Designing a minibinder against Sigma-70, region 4

This site on Sigma-70, region 4 poses a problem of mixed chemistry. Its helices display nonpolar side chains among glutamates, lysines and arginines, so a binder has to cover oily surface while leaving the neighbouring charges paired or in water.

Target sequence: MTEYAQIADARLRKLGEAEWEIKSCMQRIEELENVAQCCGSLNITDKVQNSVTGNKMEEAVVELLEEQERLRTVASNWVQLKRAIISELESINPTYRDVLTRRYILKQSTEETAKELNYSESHTKRLKRQALECLGREITNHDTR

Starting minibinder, 63 residues: MRRRRRRRRLSERLIRALLRVLKDIMDDLDLSNDEDLRFFVESFFDFLGDDDAEELFYAFLRQ

Modelled complex:
């Protein structure tokens, strides 16, 4: 891969990393909500557990707020990055845009992309390389304004 | 019944937690225009893969 293609690949992979982090935050938020609900509903031993249950509830609330803030930060960065990537994709050949969107944003395999576009897998791989090179040039141009 | 409600409440609680975060993002990034908002919502709820969650979010936005 050329330097331009490597730049585009890295930027598109950053988008995927942010999306994975968002999923991680949402899973943790769901887990923390389950813990808080479990403590309130499952208060089984009840009687003397109020100090332990109180600390566990308070810890869960603090952790929940922290995860929500992390989600806010990651999601804010993700949406700005995605908007930039979409703008850059809008500036390149529509066929290249379609291949990159499917491979990196929709996370389709080479096989799935080839089937949906009625291309061979060999042709799809070549188009991806060409599209990355084209996008990398566009990214570099935006950098210079 | 209660388990069913708890499971629905958990899903609804998660959506409400996300709504707060999403509202903060919208305020921070000035995502008030309809195209940018739709772009964010559609992209974000792709991860959930849950049509009900997306519909609940739009209902909350219309208030």

All structures and binding effects here are computed rather than measured, and they may be mistaken.

In the starting model, the binder's first helix runs from target Met26, Ile29, Glu30 and Glu33 across Arg72 to Val79 and Gln80. Its second helix meets the target between Glu19 and Met26 and between Trp78 and Ile86. Each step mutates the baseline, meaning the best design so far, and is compared with it.

Step 1. Checked in silico, F40V+S43Q looks like a wash. In the binder's second helix, Val40 keeps the contact that Phe40 makes with target Val79. Gln43, like Ser43, hydrogen-bonds to target Lys82, but it no longer rests against Trp78. First-helix contacts with target Gln68 and Ser76 also lapse. This pose appears to tolerate the pair without gaining from it, and the baseline stays.

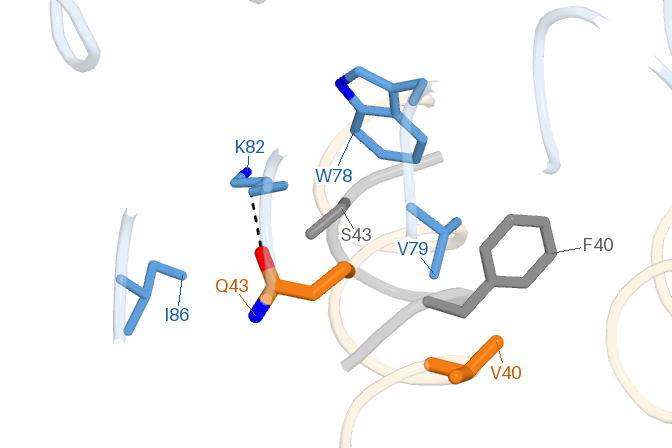
F40V+S43Q beside target Trp78, Val79, Lys82 and Ile86, with old side chains in gray, new ones in orange and target residues in blue. Only one of the repeated predictions is pictured each time, with dashes for its possible hydrogen bonds; the text counts only contacts that most of the models share.

Step 2. For this binder, F47R is predicted to hinder binding. Phe47, in the second helix, lies against target Glu19, Ile22 and Lys23, whereas the arginine variant cannot be placed reliably. Arginine could in principle pair with the glutamate, but its charge may sit poorly beside the isoleucine and lysine.

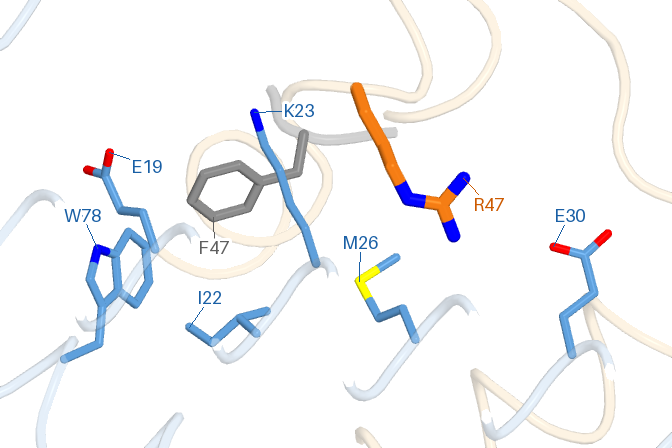
F47R with target Glu19, Ile22, Lys23 and Met26.

Step 3. The L14A variant's predicted affinity seems lower than the baseline's. Leu14, in the binder's first helix, covers target Ile29 and Glu30, and with alanine the binding geometry becomes uncertain. A methyl group probably cannot reach the surface that leucine buries.

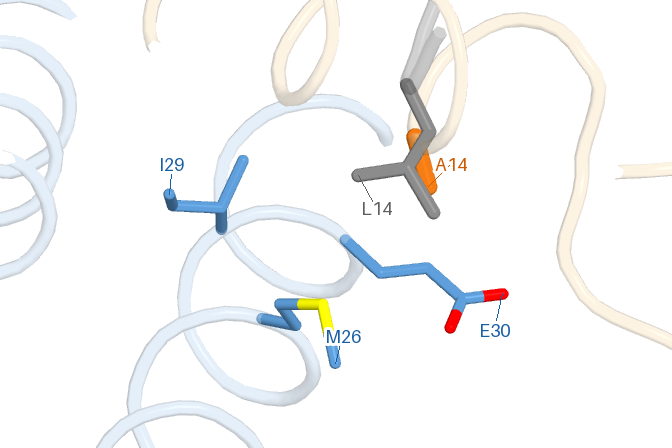
L14A with target Met26, Ile29 and Glu30.

Step 4. In silico, R13F+D36E looks like a downgrade. In the baseline, first-helix Arg13 forms a salt bridge with target Glu33, and second-helix Asp36 forms one with target Arg83. The variant has no dependable pose. Phenylalanine removes a charge and glutamate extends one farther out, so either mutation could be responsible.

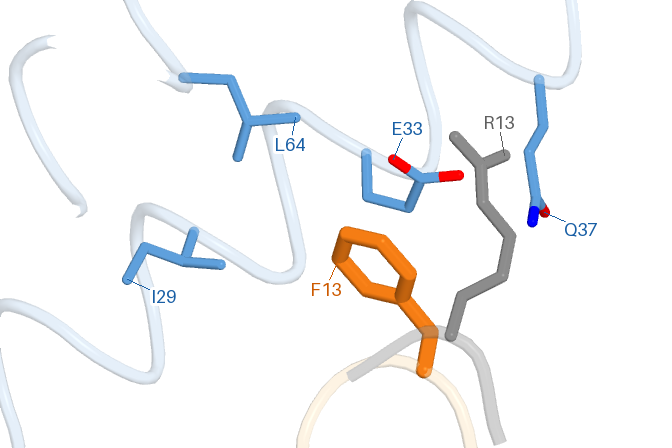
R13F with target Ile29, Glu33, Gln37 and Leu64.

Step 5. I25L+L48A is expected to hinder binding. Binder Ile25, in the first helix, leans on target Arg72, while Leu48, in the second, meets target Met26. The model cannot settle where their replacements sit. Lost cover over the methionine is a plausible cost, but it cannot be separated from the altered branching at position 25.

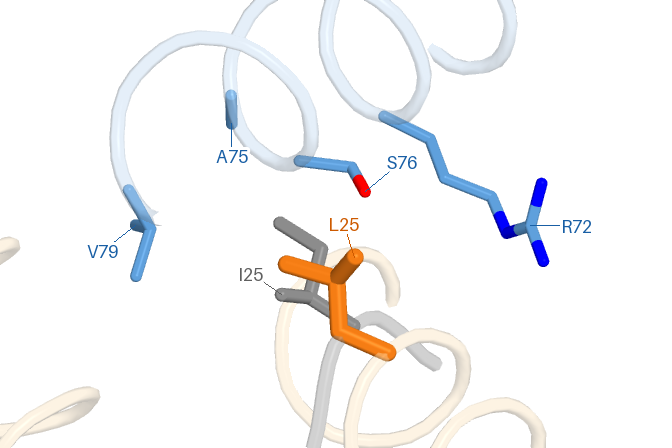
I25L with target Arg72, Ala75, Ser76 and Val79.

Step 6. Compared with the baseline, the F47K variant appears to have lower computed affinity. The binder gives up the ring lying on target Glu19, Ile22 and Lys23, and no trustworthy arrangement replaces it. As with arginine, a flexible, positively charged side chain seems a poor substitute for a nonpolar one here.

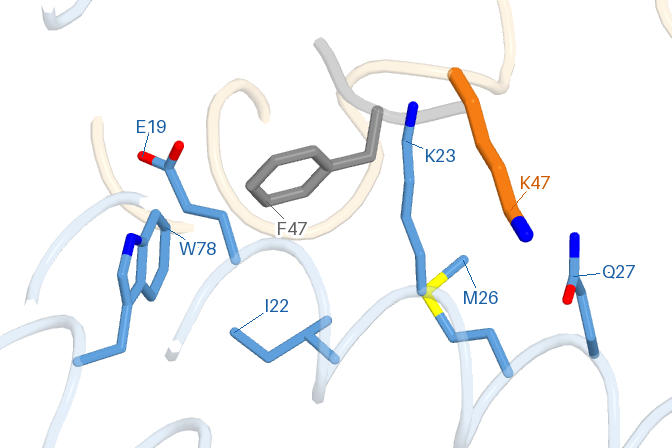
F47K laid onto the earlier design's pose, with target Glu19, Ile22, Lys23 and Met26.

Step 7. Checked computationally, F47Q looks like a downgrade. Binder Phe47's contacts again give way to an unresolved pose. Glutamine is neutral, so positive charge cannot be the whole explanation at this position. The likelier common cause is a polar group where target Ile22 and the carbon chains of its neighbours favor nonpolar cover.

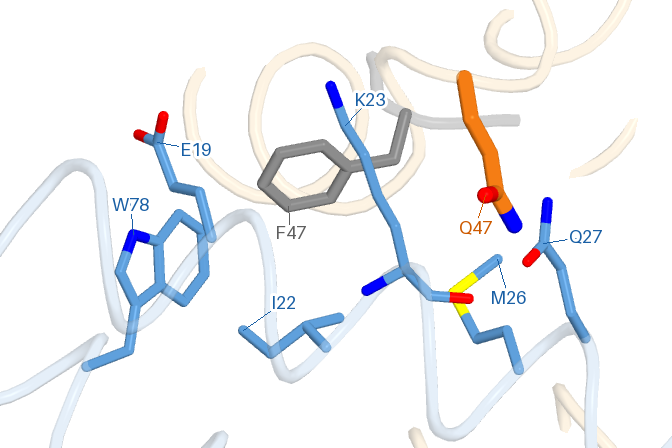
F47Q with target Glu19, Ile22, Lys23 and Met26.

Step 8. For this binder, R2K is predicted to be binding-neutral. Position 2 lies in a loop near the binder's amino terminus, where neither arginine nor lysine keeps a lasting contact with the target. The charge is also unchanged. The starting design remains the baseline.

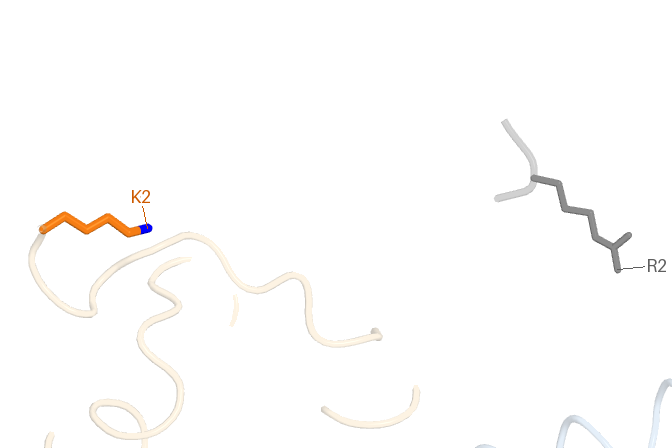
R2K, with the old binder laid onto the new pose and no target residue near enough to draw.

Step 9. The A17F+F47L variant's predicted affinity is far higher than the baseline's. In the first helix, Ala17 only grazes target Ile29, Glu33 and Gln68, whereas Phe17 settles against Gln68 and Leu71. Binder Leu47 retains the contacts with target Glu19, Ile22 and Lys23, suggesting that this patch does not require a ring. The pose also shifts: binder Leu10 reaches target Glu30, Ile25 reaches Val79 and Leu31 reaches Arg83, while binder Arg13 stops packing against Glu33 and Val21 leaves Gln68 and Leu71. Filling space at position 17 is a reasonable explanation, but neither mutation is tested alone. Both carry forward into the new baseline.

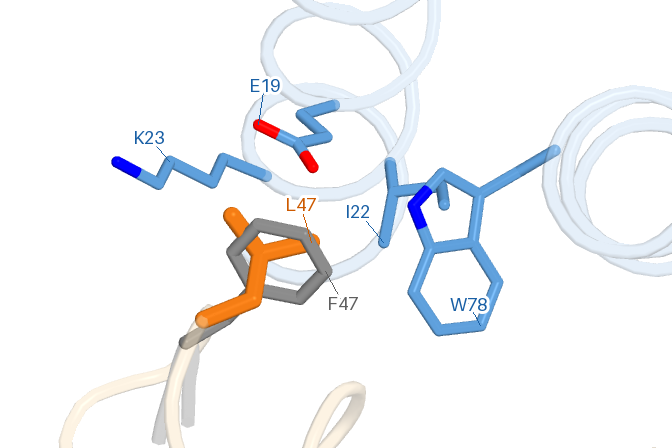
F47L with target Glu19, Ile22, Lys23 and Trp78.

Step 10. Modelled in silico, L10Q+L31H looks like a downgrade. Both positions lie in binder loops. Gln10 does not hold the contact that Leu10 makes with target Glu30, and His31 merely brushes target Arg83, against which Leu31 rests. Binder Leu29 also moves from target Val79 and Gln80 to Arg83. The more polar loops may loosen the edges of the interface, though each mutation's share is unknown.

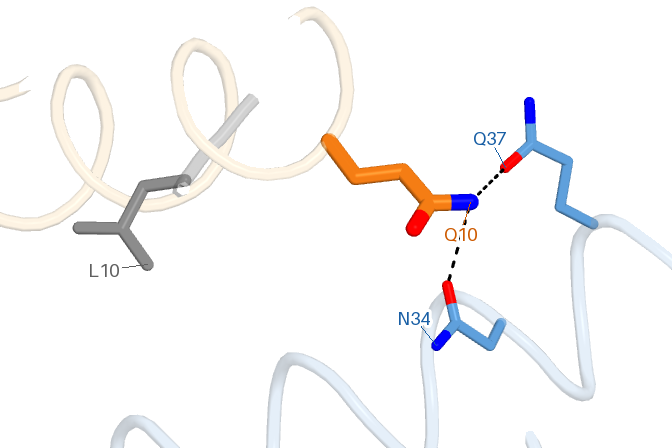
L10Q, with the old binder laid onto the new pose, near target Asn34 and Gln37.

Step 11. L29F+F40R is predicted to hinder binding severely. In the baseline, first-helix Leu29 touches target Val79 and Gln80, and second-helix Phe40 nestles among target Trp78, Val79, Lys82 and Arg83. The variant's placement is unreliable. Arginine would bring positive charge to a nonpolar patch already flanked by it, and a ring at position 29 may crowd the same area. Either could account for the loss.

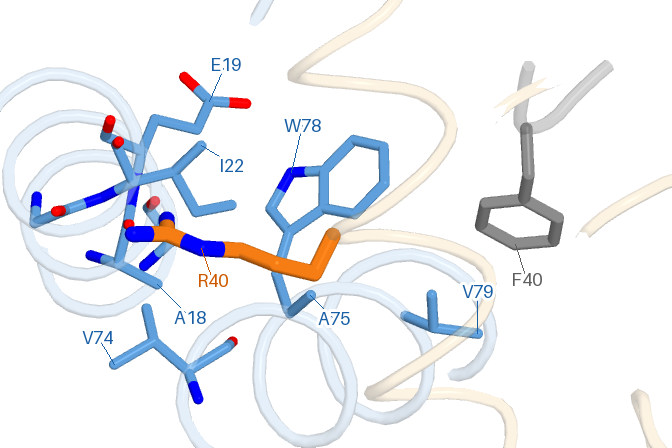
F40R laid onto the earlier design's pose, with target residues including Glu19, Ile22, Ala75, Trp78 and Val79.

Step 12. The R7Q+F44H variant seems to have far lower computed affinity than the baseline. Binder loop position 7 stays clear of steady contact with either residue. In the second helix, however, Phe44 spans target Ile22 and Trp78, and His44 holds neither. Binder Leu22 picks up Trp78, but binder Ser43, Leu10 and Leu29 lose target Trp78, Glu30 and Val79, respectively. The contacts point to the smaller, more polar ring, although an effect of removing Arg7's charge is not excluded.

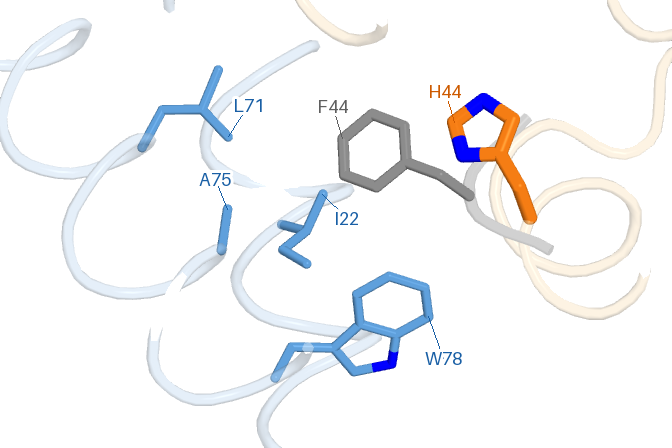
F44H with target Ile22, Leu71, Ala75 and Trp78.

Step 13. Checked in silico, L14Q+L18A looks like a large downgrade. Both first-helix leucines cover target Met26 in the baseline. Gln14 stays against target Glu30 and gains a hydrogen bond to it but leaves the methionine, which Ala18 scarcely reaches. Binder Leu10 also loses Glu30. The new hydrogen bond apparently cannot repay the nonpolar packing that the pair removes.

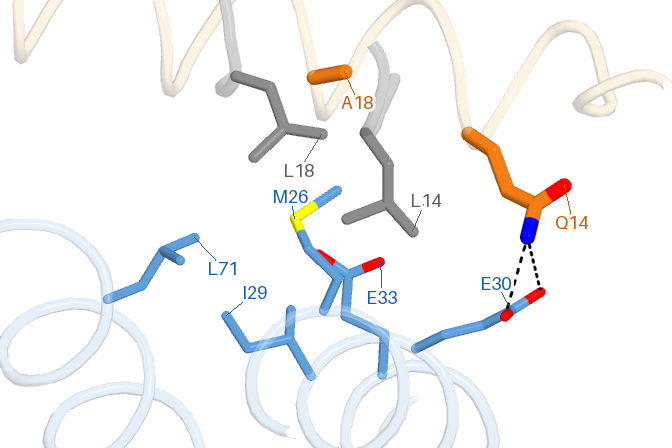
L14Q+L18A with target Met26, Ile29, Glu30, Glu33 and Leu71.

Step 14. For this binder, L31I is predicted to help binding. The loop residue lies against target Arg83 both before and after, so the visible changes are elsewhere. The binder's own Met26 now meets target Val79, and the backbone of binder Leu29 hydrogen-bonds to Arg83, although binder Leu10 releases target Glu30. Isoleucine branches closer to the backbone, which may position the end of the first helix more favorably. L31I joins the baseline.

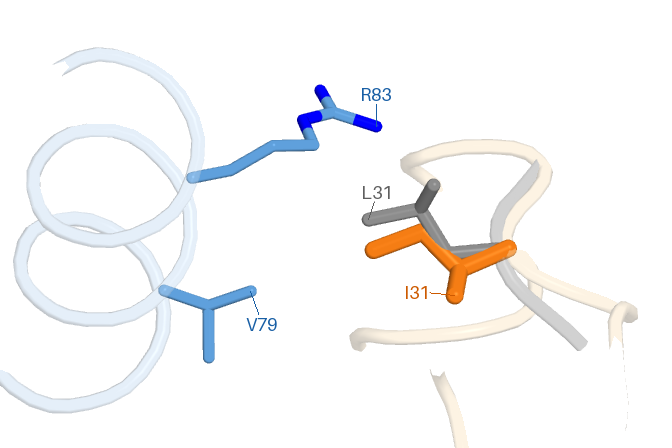
L31I with target Val79 and Arg83.

Step 15. Relative to that baseline, the L18A+F44A variant's modelled affinity is far lower. Binder Ala18 still contacts target Met26, but Ala44 loses target Ile22 and only skims Trp78. Binder Asp24 loses its salt bridge to target Arg72, binder Met26 leaves Val79, and binder Leu48 leaves target Met26. New contacts from binder Leu10 to target Met26 and Leu14 to Ile29, with a hydrogen bond from Ser43 to Lys82, do not compensate. Shortening both side chains probably hollows out the middle of the interface.

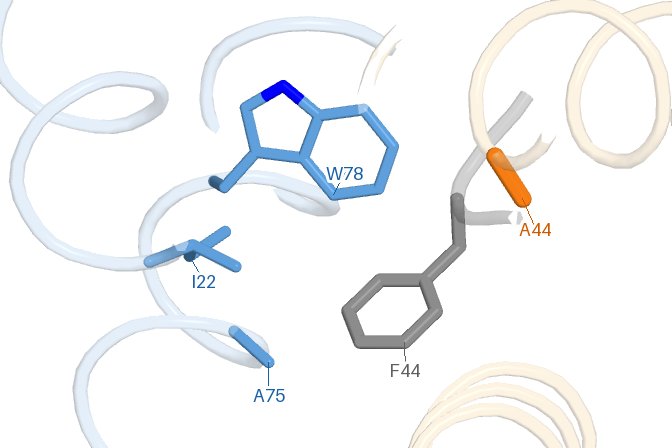
F44A with target Ile22, Ala75 and Trp78.

Step 16. In silico, F39W looks like a major downgrade. Second-helix Phe39 lies against target Lys82 and Ile86, but Trp39 keeps only the lysine, and binder Met26 disengages from target Val79. The larger ring may fit this spot poorly, though these modest contact changes do not fully explain the size of the drop.

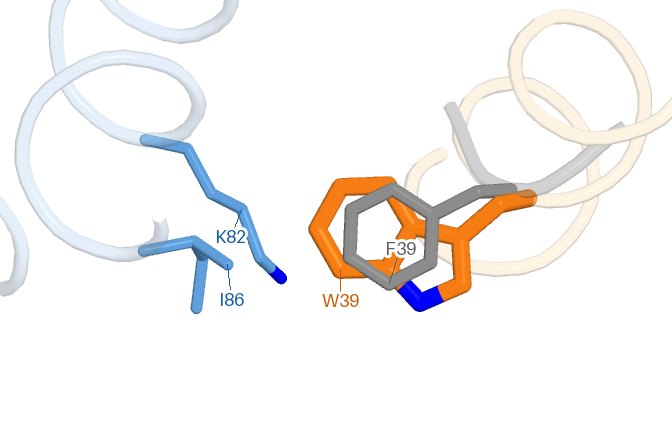
F39W with target Lys82 and Ile86.

The best design overall comes from step 14 and carries A17F+L31I+F47L. It is predicted to bind far better than the starting design, and its interface is modelled with confidence.

Final sequence: MRRRRRRRRLSERLIRFLLRVLKDIMDDLDISNDEDLRFFVESFFDLLGDDDAEELFYAFLRQ

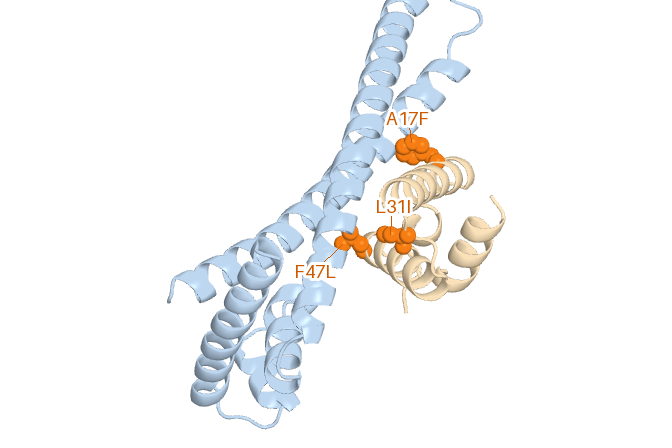
The whole final complex, with the target in pale blue, the binder in pale orange and the side chains changed by A17F+L31I+F47L as orange spheres.

The predictions favor broad nonpolar cover of this target, including the carbon chains of its charged residues. On the binder's first helix, that means leucines at 14 and 18 over target Met26, and Phe17 against target Gln68 and Leu71, with Phe17's benefit seen only together with Leu47. Binder Ile25, Met26 and Leu29 gather around target Val79, and isoleucine is preferred to leucine at loop position 31. Polar contacts supplement this packing, from binder Asp24 to target Arg72 and from the Leu29 backbone to target Arg83.

On the second helix, the models favor phenylalanine at 39 against target Lys82 and Ile86, and at 44 against target Ile22 and Trp78, with nonpolar side chains at 40, 47 and 48. Valine at 40 is tolerated alongside S43Q in the starting design. The predictions argue against polar or positively charged residues at binder position 47, alanine at 14 and tryptophan at 39. On the less direct evidence of paired mutations, they also discourage arginine at 40, histidine at 44, polar replacements at 10 and 31, and trimming 18, 44 or 48 to alanine.